Biochemist: Which surface does this 88-residue minibinder cover on its target, an aldehyde dehydrogenase from Ralstonia?

The target sequence, possibly a single domain, is: MKILLLDPPLIAPKVVWLASIGQVRLGAHLHGEWCIGVGERNTVLSKPEDMMPLLPLLEMDRVRFYGHLYKVAQDRAELAGIVQSFPEALLLRVSFESSVSDYWPMKAIDWIKAAGKVTPDVRGSLSTMLNKSWVPQRLRQRVEMLVKNSE

The starting binder is: SFEGLTLGEAKEELKKLMPKLGKVVEKIVKKVDEEEAKRIKKAYEFVEEIVSLPSVNDDEPPEFLVDDEAYKEYFKMIILLAKREKLQ

This is the structural model for those sequences.
């Protein structure tokens, strides 16, 4: 997926656009809510299924993505609180809860390893995914090692 | 197969397939729980919305239709969830 980190951000009347992921725009409302834009439609990101269009963001290195957010926060103090609240847990949860292959889950595990922690919400989604019969042994072993190393 | 098509041509071919996929989605969402139905609907709506956007540059390869692993995963999510829930 082609991912463009918008530096400087694209300032629109109600939204600051921070990245494009293919044809999807990722941004934040000036009132503090994260959103996506597809065509002329915007959607507030409040639950795991809202993150479905953002799954390809997991193809990007986590350090690079957050480095961009922190640079924006340094350049624009009014955005500092908003960029700190990126709903990463929702993205990770949708990758584990909605996947039918190991493509997104493997990339999500790499993001968790880069973050150095597993939040309770994400741990719950990992456990639910492991109960599914489609899960290959490679993915199961990666999750088991991830959970062991986080305790 | 969409091999050798421009982005605009690939979108037009996919537009022809979307109604058939929509009928499959309608059947699946009646057979799965509410959470799974939401996820299948979101994947379908996202793909349909992307297909409906105007092409900006027809000289570029159609990245979401041919070689983009992310878009292949979206189609797989819709179809394989149907198979997993046992279509009869």

Structural biologist: It covers a largely helical face with a hydrophobic patch formed by target M52, P53, P56 and W104, bordered by charged residues such as R41, E49 and D50. The binder's second and third helices lie across it. All structures and binding outcomes discussed here come from computation, not measurement. Each variant is built on and compared with the reference, the best design so far.

Biochemist: What does A43L+L53P+E63Y do to the starting binder?

Structural biologist: Predicted binding is weaker. In the reference, binder A43 in helix 2 has no steady partner, while loop residues L53 and E63 respectively rest on target Q23 and graze target K2. The variant cannot be placed reliably, so its contacts offer no explanation.

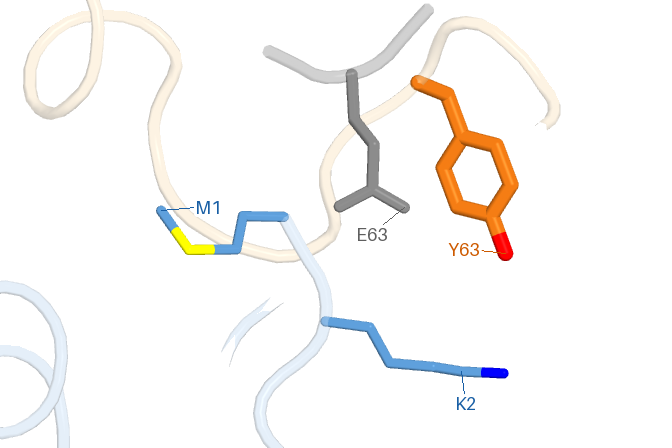
Binder E63Y near target M1 and K2, with the old side chain gray, the new one orange and target residues blue. The close-ups each come from a single predicted structure, whose polar contacts are dashed; the text goes by what most predictions agree on, which may be fewer bonds.

Biochemist: And K23I+Y74W+M77F?

Structural biologist: It underperforms in silico. Binder Y74 and M77, in helix 3, both lie against target M52, and the tyrosine also hydrogen-bonds to its backbone. Binder K23 makes no steady contact. Bulkier rings may crowd the patch, though no dependable model shows this.

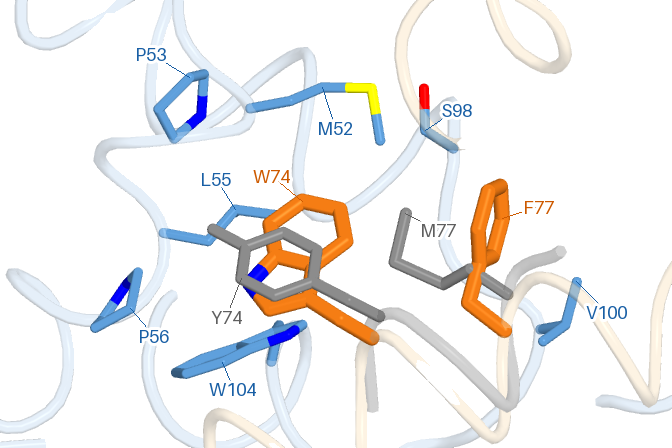
Binder Y74W+M77F among target M52, P56, S98 and W104.

Biochemist: How about L53M+E69D+L80F?

Structural biologist: Predicted binding is reduced. The original binder residues touch target Q23, Y103 and V100, respectively. All these side chains change shape together and the new arrangement is uncertain, so none can be singled out.

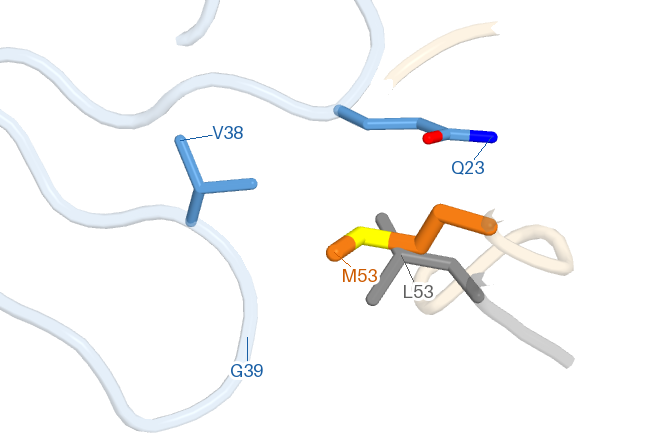
Binder L53M beside target Q23, V38 and G39.

Biochemist: What happens with K38R+A43L in helix 2?

Structural biologist: Predicted binding is much stronger, and this becomes the reference. Binder K38 only brushes target E49, whereas arginine lies against it and forms a salt bridge, despite the nearby positive charge of target K47. Binder L43 reaches target M52, which alanine does not steadily touch.

Neighbors adjust too: binder R39 moves from target S98 to E49, binder F46 gains target V38, binder Y74 gains target L55, and binder M77 leaves target M52. Charge pairing and hydrophobic burial could both help, but neither substitution is tested alone.

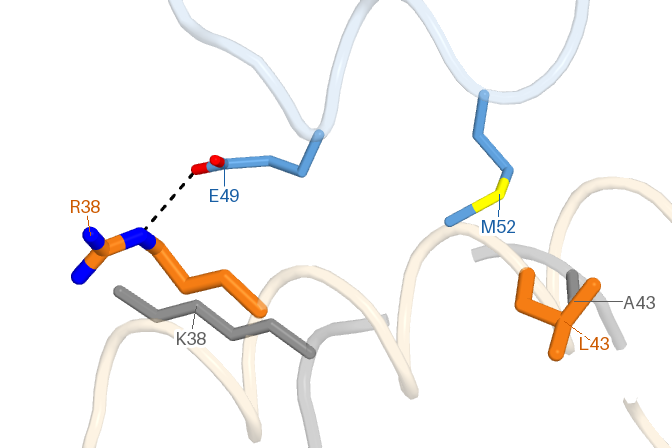
Binder K38R+A43L with target E49 and M52.

Biochemist: What about V56E+N57E in the following loop?

Structural biologist: The pair is predicted to destabilize the complex greatly. Binder V56 loses its contact with target Q23, and neither glutamate finds a steady partner. Binder R39 also lets go of target E49. Adding charge to an already acidic loop may disturb its position.

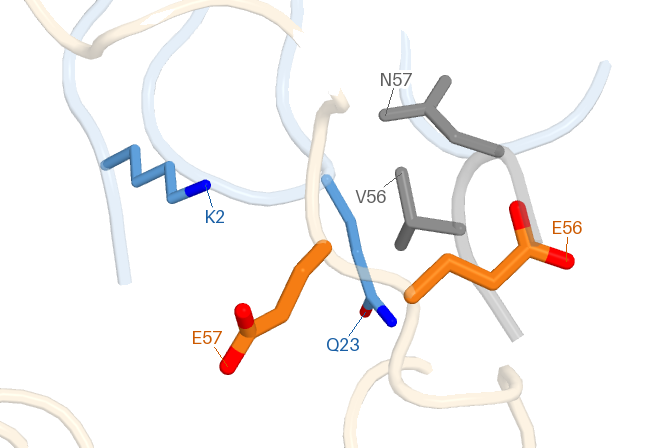
Binder V56E+N57E with target K2 and Q23.

Biochemist: How does K42E+F46K+E73L fare?

Structural biologist: Predicted binding is far weaker, with no reliable bound arrangement. In the reference, binder K42 pairs with target D50, binder F46 covers target V24, V38 and P53, and binder E73 hydrogen-bonds to target S101. Facing acid with acid, or putting lysine on a hydrophobic surface, could each be costly.

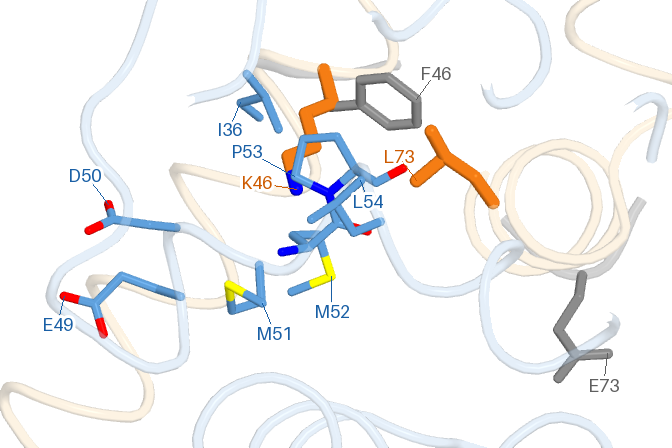
Binder E73L and F46K, overlaid on the earlier design's pose, with target D50, M52 and P53.

Biochemist: And L53R+F64Y+M77F?

Structural biologist: It underperforms badly in silico. Binder L53 sits against target Q23 and binder M77 now against target S98 and V100, while binder F64 has no lasting contact. A rigid ring may fit less well than flexible methionine, but the variant's placement is too uncertain to tell.

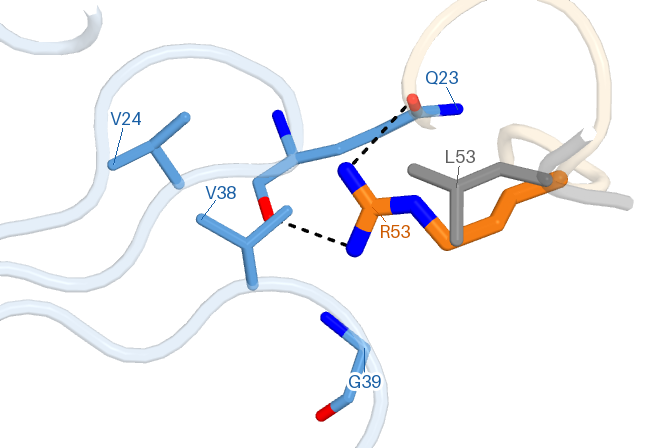
Binder L53R near target Q23, V24, V38 and G39.

Biochemist: What comes of D68I+E73S?

Structural biologist: Predicted binding is sharply reduced. Binder D68, just before helix 3, touches target M1, and binder E73 lies along target Y103 and W104. Aspartate often stabilizes the start of a helix and serine favors helices less than glutamate, so helix 3 may suffer. No trustworthy complex emerges to check that.

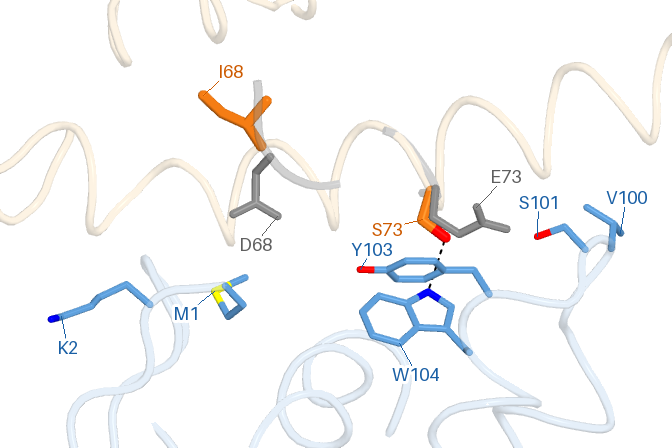
Binder D68I+E73S with target M1, S101, Y103 and W104.

Biochemist: What does L43F+Y74V do?

Structural biologist: It is predicted to destabilize the complex severely. Both original residues meet target M52, and binder Y74 also covers target L55 and P56 and hydrogen-bonds to the neighboring backbone. Valine probably cannot span that surface, and phenylalanine may crowd it, though the new contacts are unresolved.

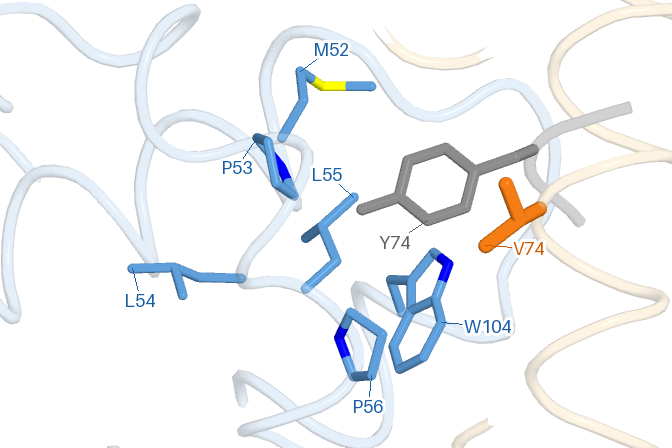
Binder Y74V beside target M52, P53, L55 and P56.

Biochemist: And K42T+F64I+E73A?

Structural biologist: Predicted binding is much weaker, and the binder has no clear placement. Threonine cannot reproduce binder K42's salt bridge to target D50, nor alanine the hydrogen bond to target S101. Binder F64 has no steady target partner but might support its own loop. The effects cannot be separated here.

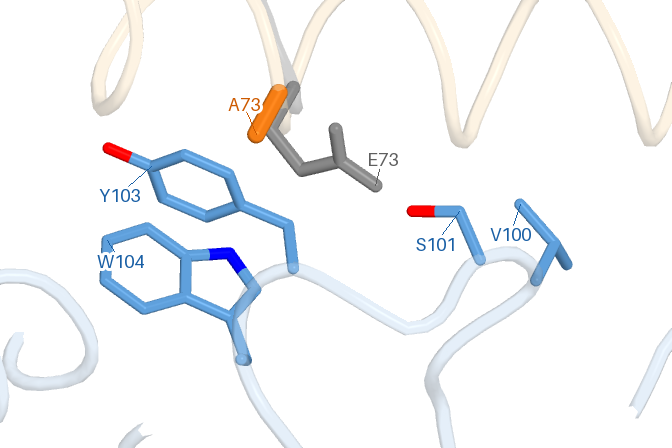
Binder E73A near target V100, S101, Y103 and W104.

Biochemist: What about E69K+I79M+L80A in helix 3?

Structural biologist: This variant outperforms the reference in silico and replaces it. Binder K69 keeps the contact with target Y103, binder A80 still touches target V100, and binder position 79 remains without a steady partner. Binder F46 loses target V38. These contacts do not explain the gain.

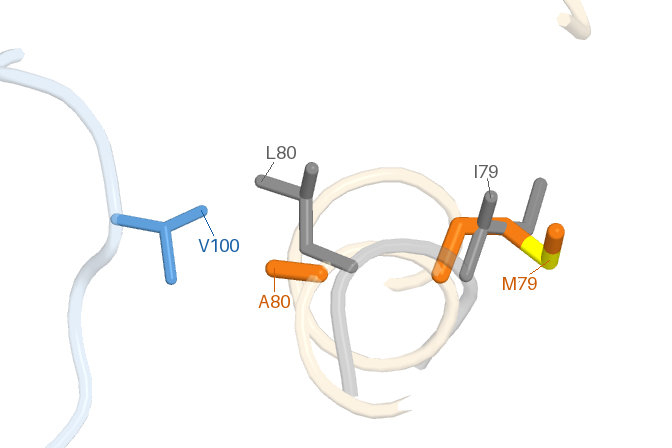
Binder I79M+L80A with target V100.

Biochemist: From there, how does K69E+E73L+M77F do?

Structural biologist: Predicted binding is greatly reduced, leaving no credible model of the complex. The original residues line helix 3, facing target S98, V100, S101, Y103 and W104. M77F again appears in a losing variant, but always with other substitutions, so it is only a suspect.

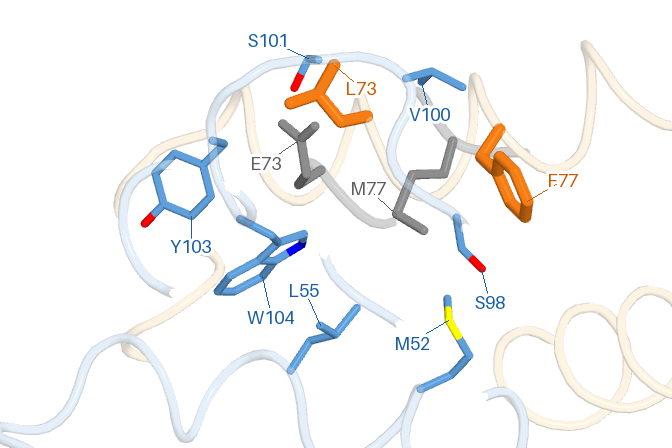
Binder E73L+M77F among target S98, V100, S101, Y103 and W104.

Biochemist: And E49D+Y74F?

Structural biologist: Predicted binding is essentially unchanged, so the reference stays. Binder D49 still touches target V38 and adds a salt bridge to target R41, which binder E45 now contacts too. Binder F74 loses the backbone hydrogen bond but keeps target M52, L55 and P56 and gains W104. The ring seems to matter more than the hydroxyl, although the new contacts could mask a cost.

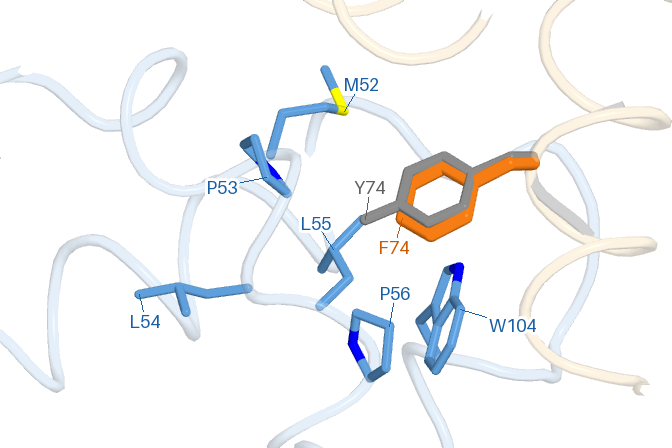
Binder Y74F with target M52, L55, P56 and W104.

Biochemist: What follows from R39N+V56Q?

Structural biologist: It performs about equally in silico and is not carried forward. Binder R39 forms a salt bridge with target E97, whereas asparagine only skims that area. Binder Q56 grazes target Q23, where valine by now has no steady contact. That salt bridge appears dispensable.

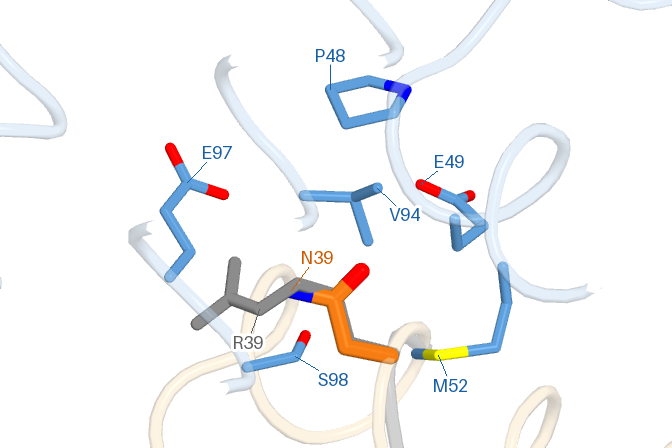
Binder R39N near target E49, M52, E97 and S98.

Biochemist: How about F46D+A70V+M77Q?

Structural biologist: Predicted binding is far weaker. Binder F46 covers target V24 and P53, binder A70 nestles among target M1, P56 and W104, and binder M77 meets target S98 and V100. With no secure placement, I can only infer that polar replacements sacrifice hydrophobic contact and that valine may crowd the alanine's niche.

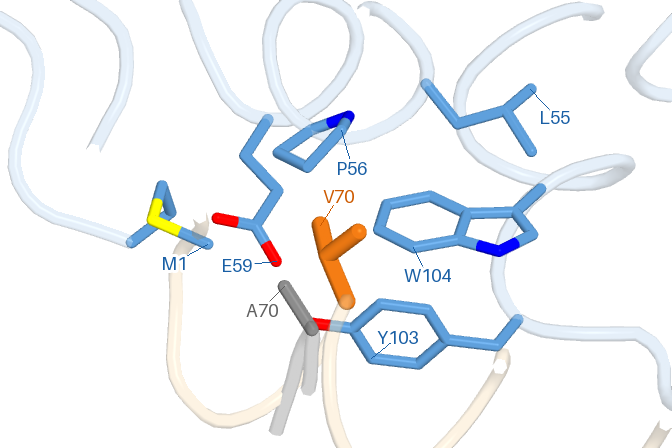
Binder A70V, overlaid on the earlier design's pose, with target M1, P56 and W104.

Biochemist: And L43V+Y74L?

Structural biologist: It underperforms by a wide margin in silico, and its contacts cannot be assigned. Both positions stay hydrophobic, so reach and shape probably matter: valine may fall short of target M52, and leucine lacks a broad ring to cover target L55 and P56.

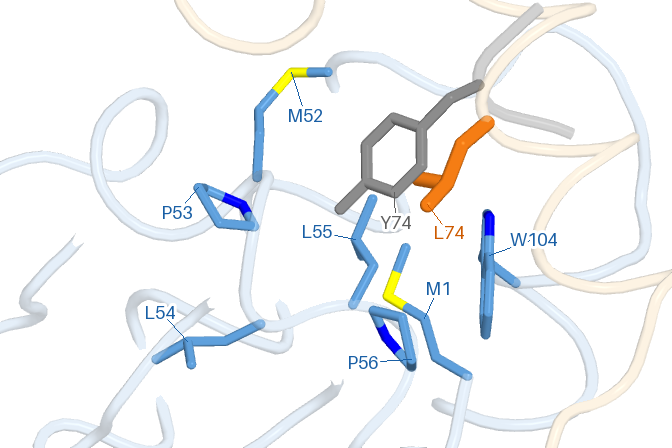
Binder Y74L among target M52, L55, P56 and W104.

Biochemist: What does E49N+A70F+Y71F give?

Structural biologist: Predicted binding is strongly reduced. Binder N49 keeps target V38, but binder F70 loses target W104 while retaining M1 and P56. Binder F71 loses target M1, and binder M77 loses target V100. A large ring replacing alanine plausibly wedges helix 3 away.

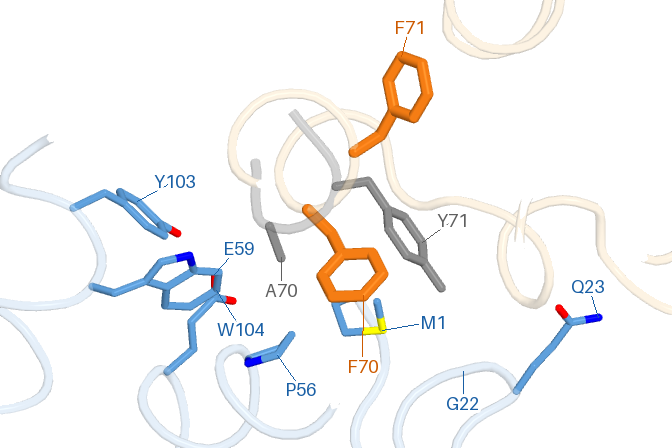
Binder A70F+Y71F with target M1, P56, Y103 and W104.

Biochemist: And E49Q+E73A?

Structural biologist: Predicted binding is about the same, and the reference holds. Binder Q49 stays on target V38, while binder R39 loses target E49. Binder A73 gives up the hydrogen bond to target S101 yet still touches Y103 and W104. That bond thus looks nonessential, which shifts suspicion in K42T+F64I+E73A toward the other substitutions.

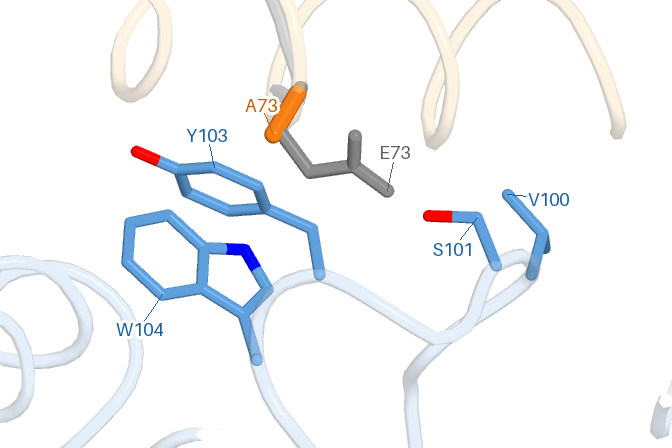
Binder E73A beside target V100, S101, Y103 and W104.

Biochemist: What happens with K69Y+Y71P?

Structural biologist: It is predicted to destabilize the complex substantially. Binder K69 and Y71 rest on target Y103 and M1, respectively. Proline removes the aromatic side chain and may distort the beginning of helix 3, but the variant has no well-defined position to confirm this.

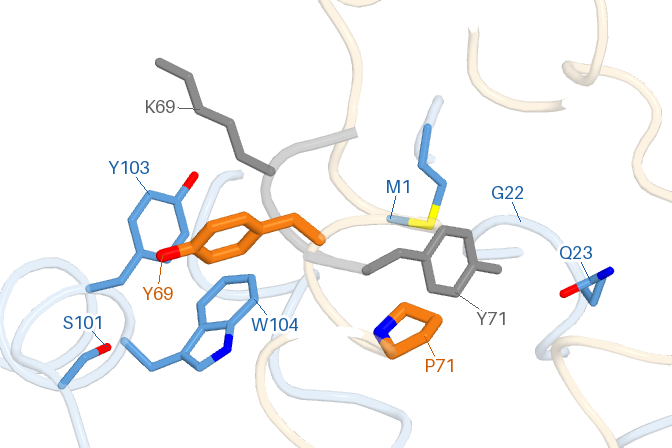
Binder K69Y+Y71P near target M1, Q23, Y103 and W104.

Biochemist: Which design is best overall?

Structural biologist: The one carrying K38R+A43L+E69K+I79M+L80A. Its predicted binding is much stronger than the starting binder's, and its interface is modelled with confidence.

Its sequence is: SFEGLTLGEAKEELKKLMPKLGKVVEKIVKKVDEEEARRIKKLYEFVEEIVSLPSVNDDEPPEFLVDDKAYKEYFKMIMALAKREKLQ

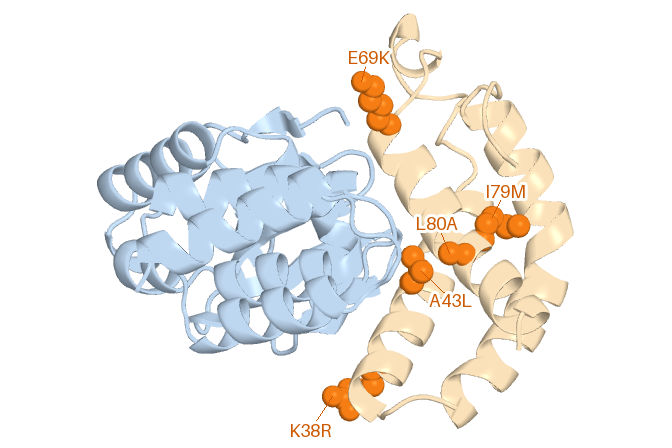
The final complex, with the target pale blue, the binder pale orange and side chains that differ from the start as orange spheres.

Biochemist: So what does this target want from a binder?

Structural biologist: The predictions favor a closely fitted hydrophobic center: binder L43 on target M52, binder F46 on target V24 and P53, and tyrosine or phenylalanine at binder 74 over target M52, L55 and P56. Alongside, they favor a small residue at binder 70 against target W104 and methionine at binder 77 against target V100. At the rim, they favor positive side chains, binder R38 and K42, facing the acidic patch around target E49.

Binder positions 39, 49 and 73 tolerate some substitutions, and alanine suffices at 80. The predictions disfavor charge at binder 46, bulk at 70, aliphatic residues at 74, proline at 71 and extra acid at 56 and 57. Because every variant combines substitutions, each of these preferences remains an inference.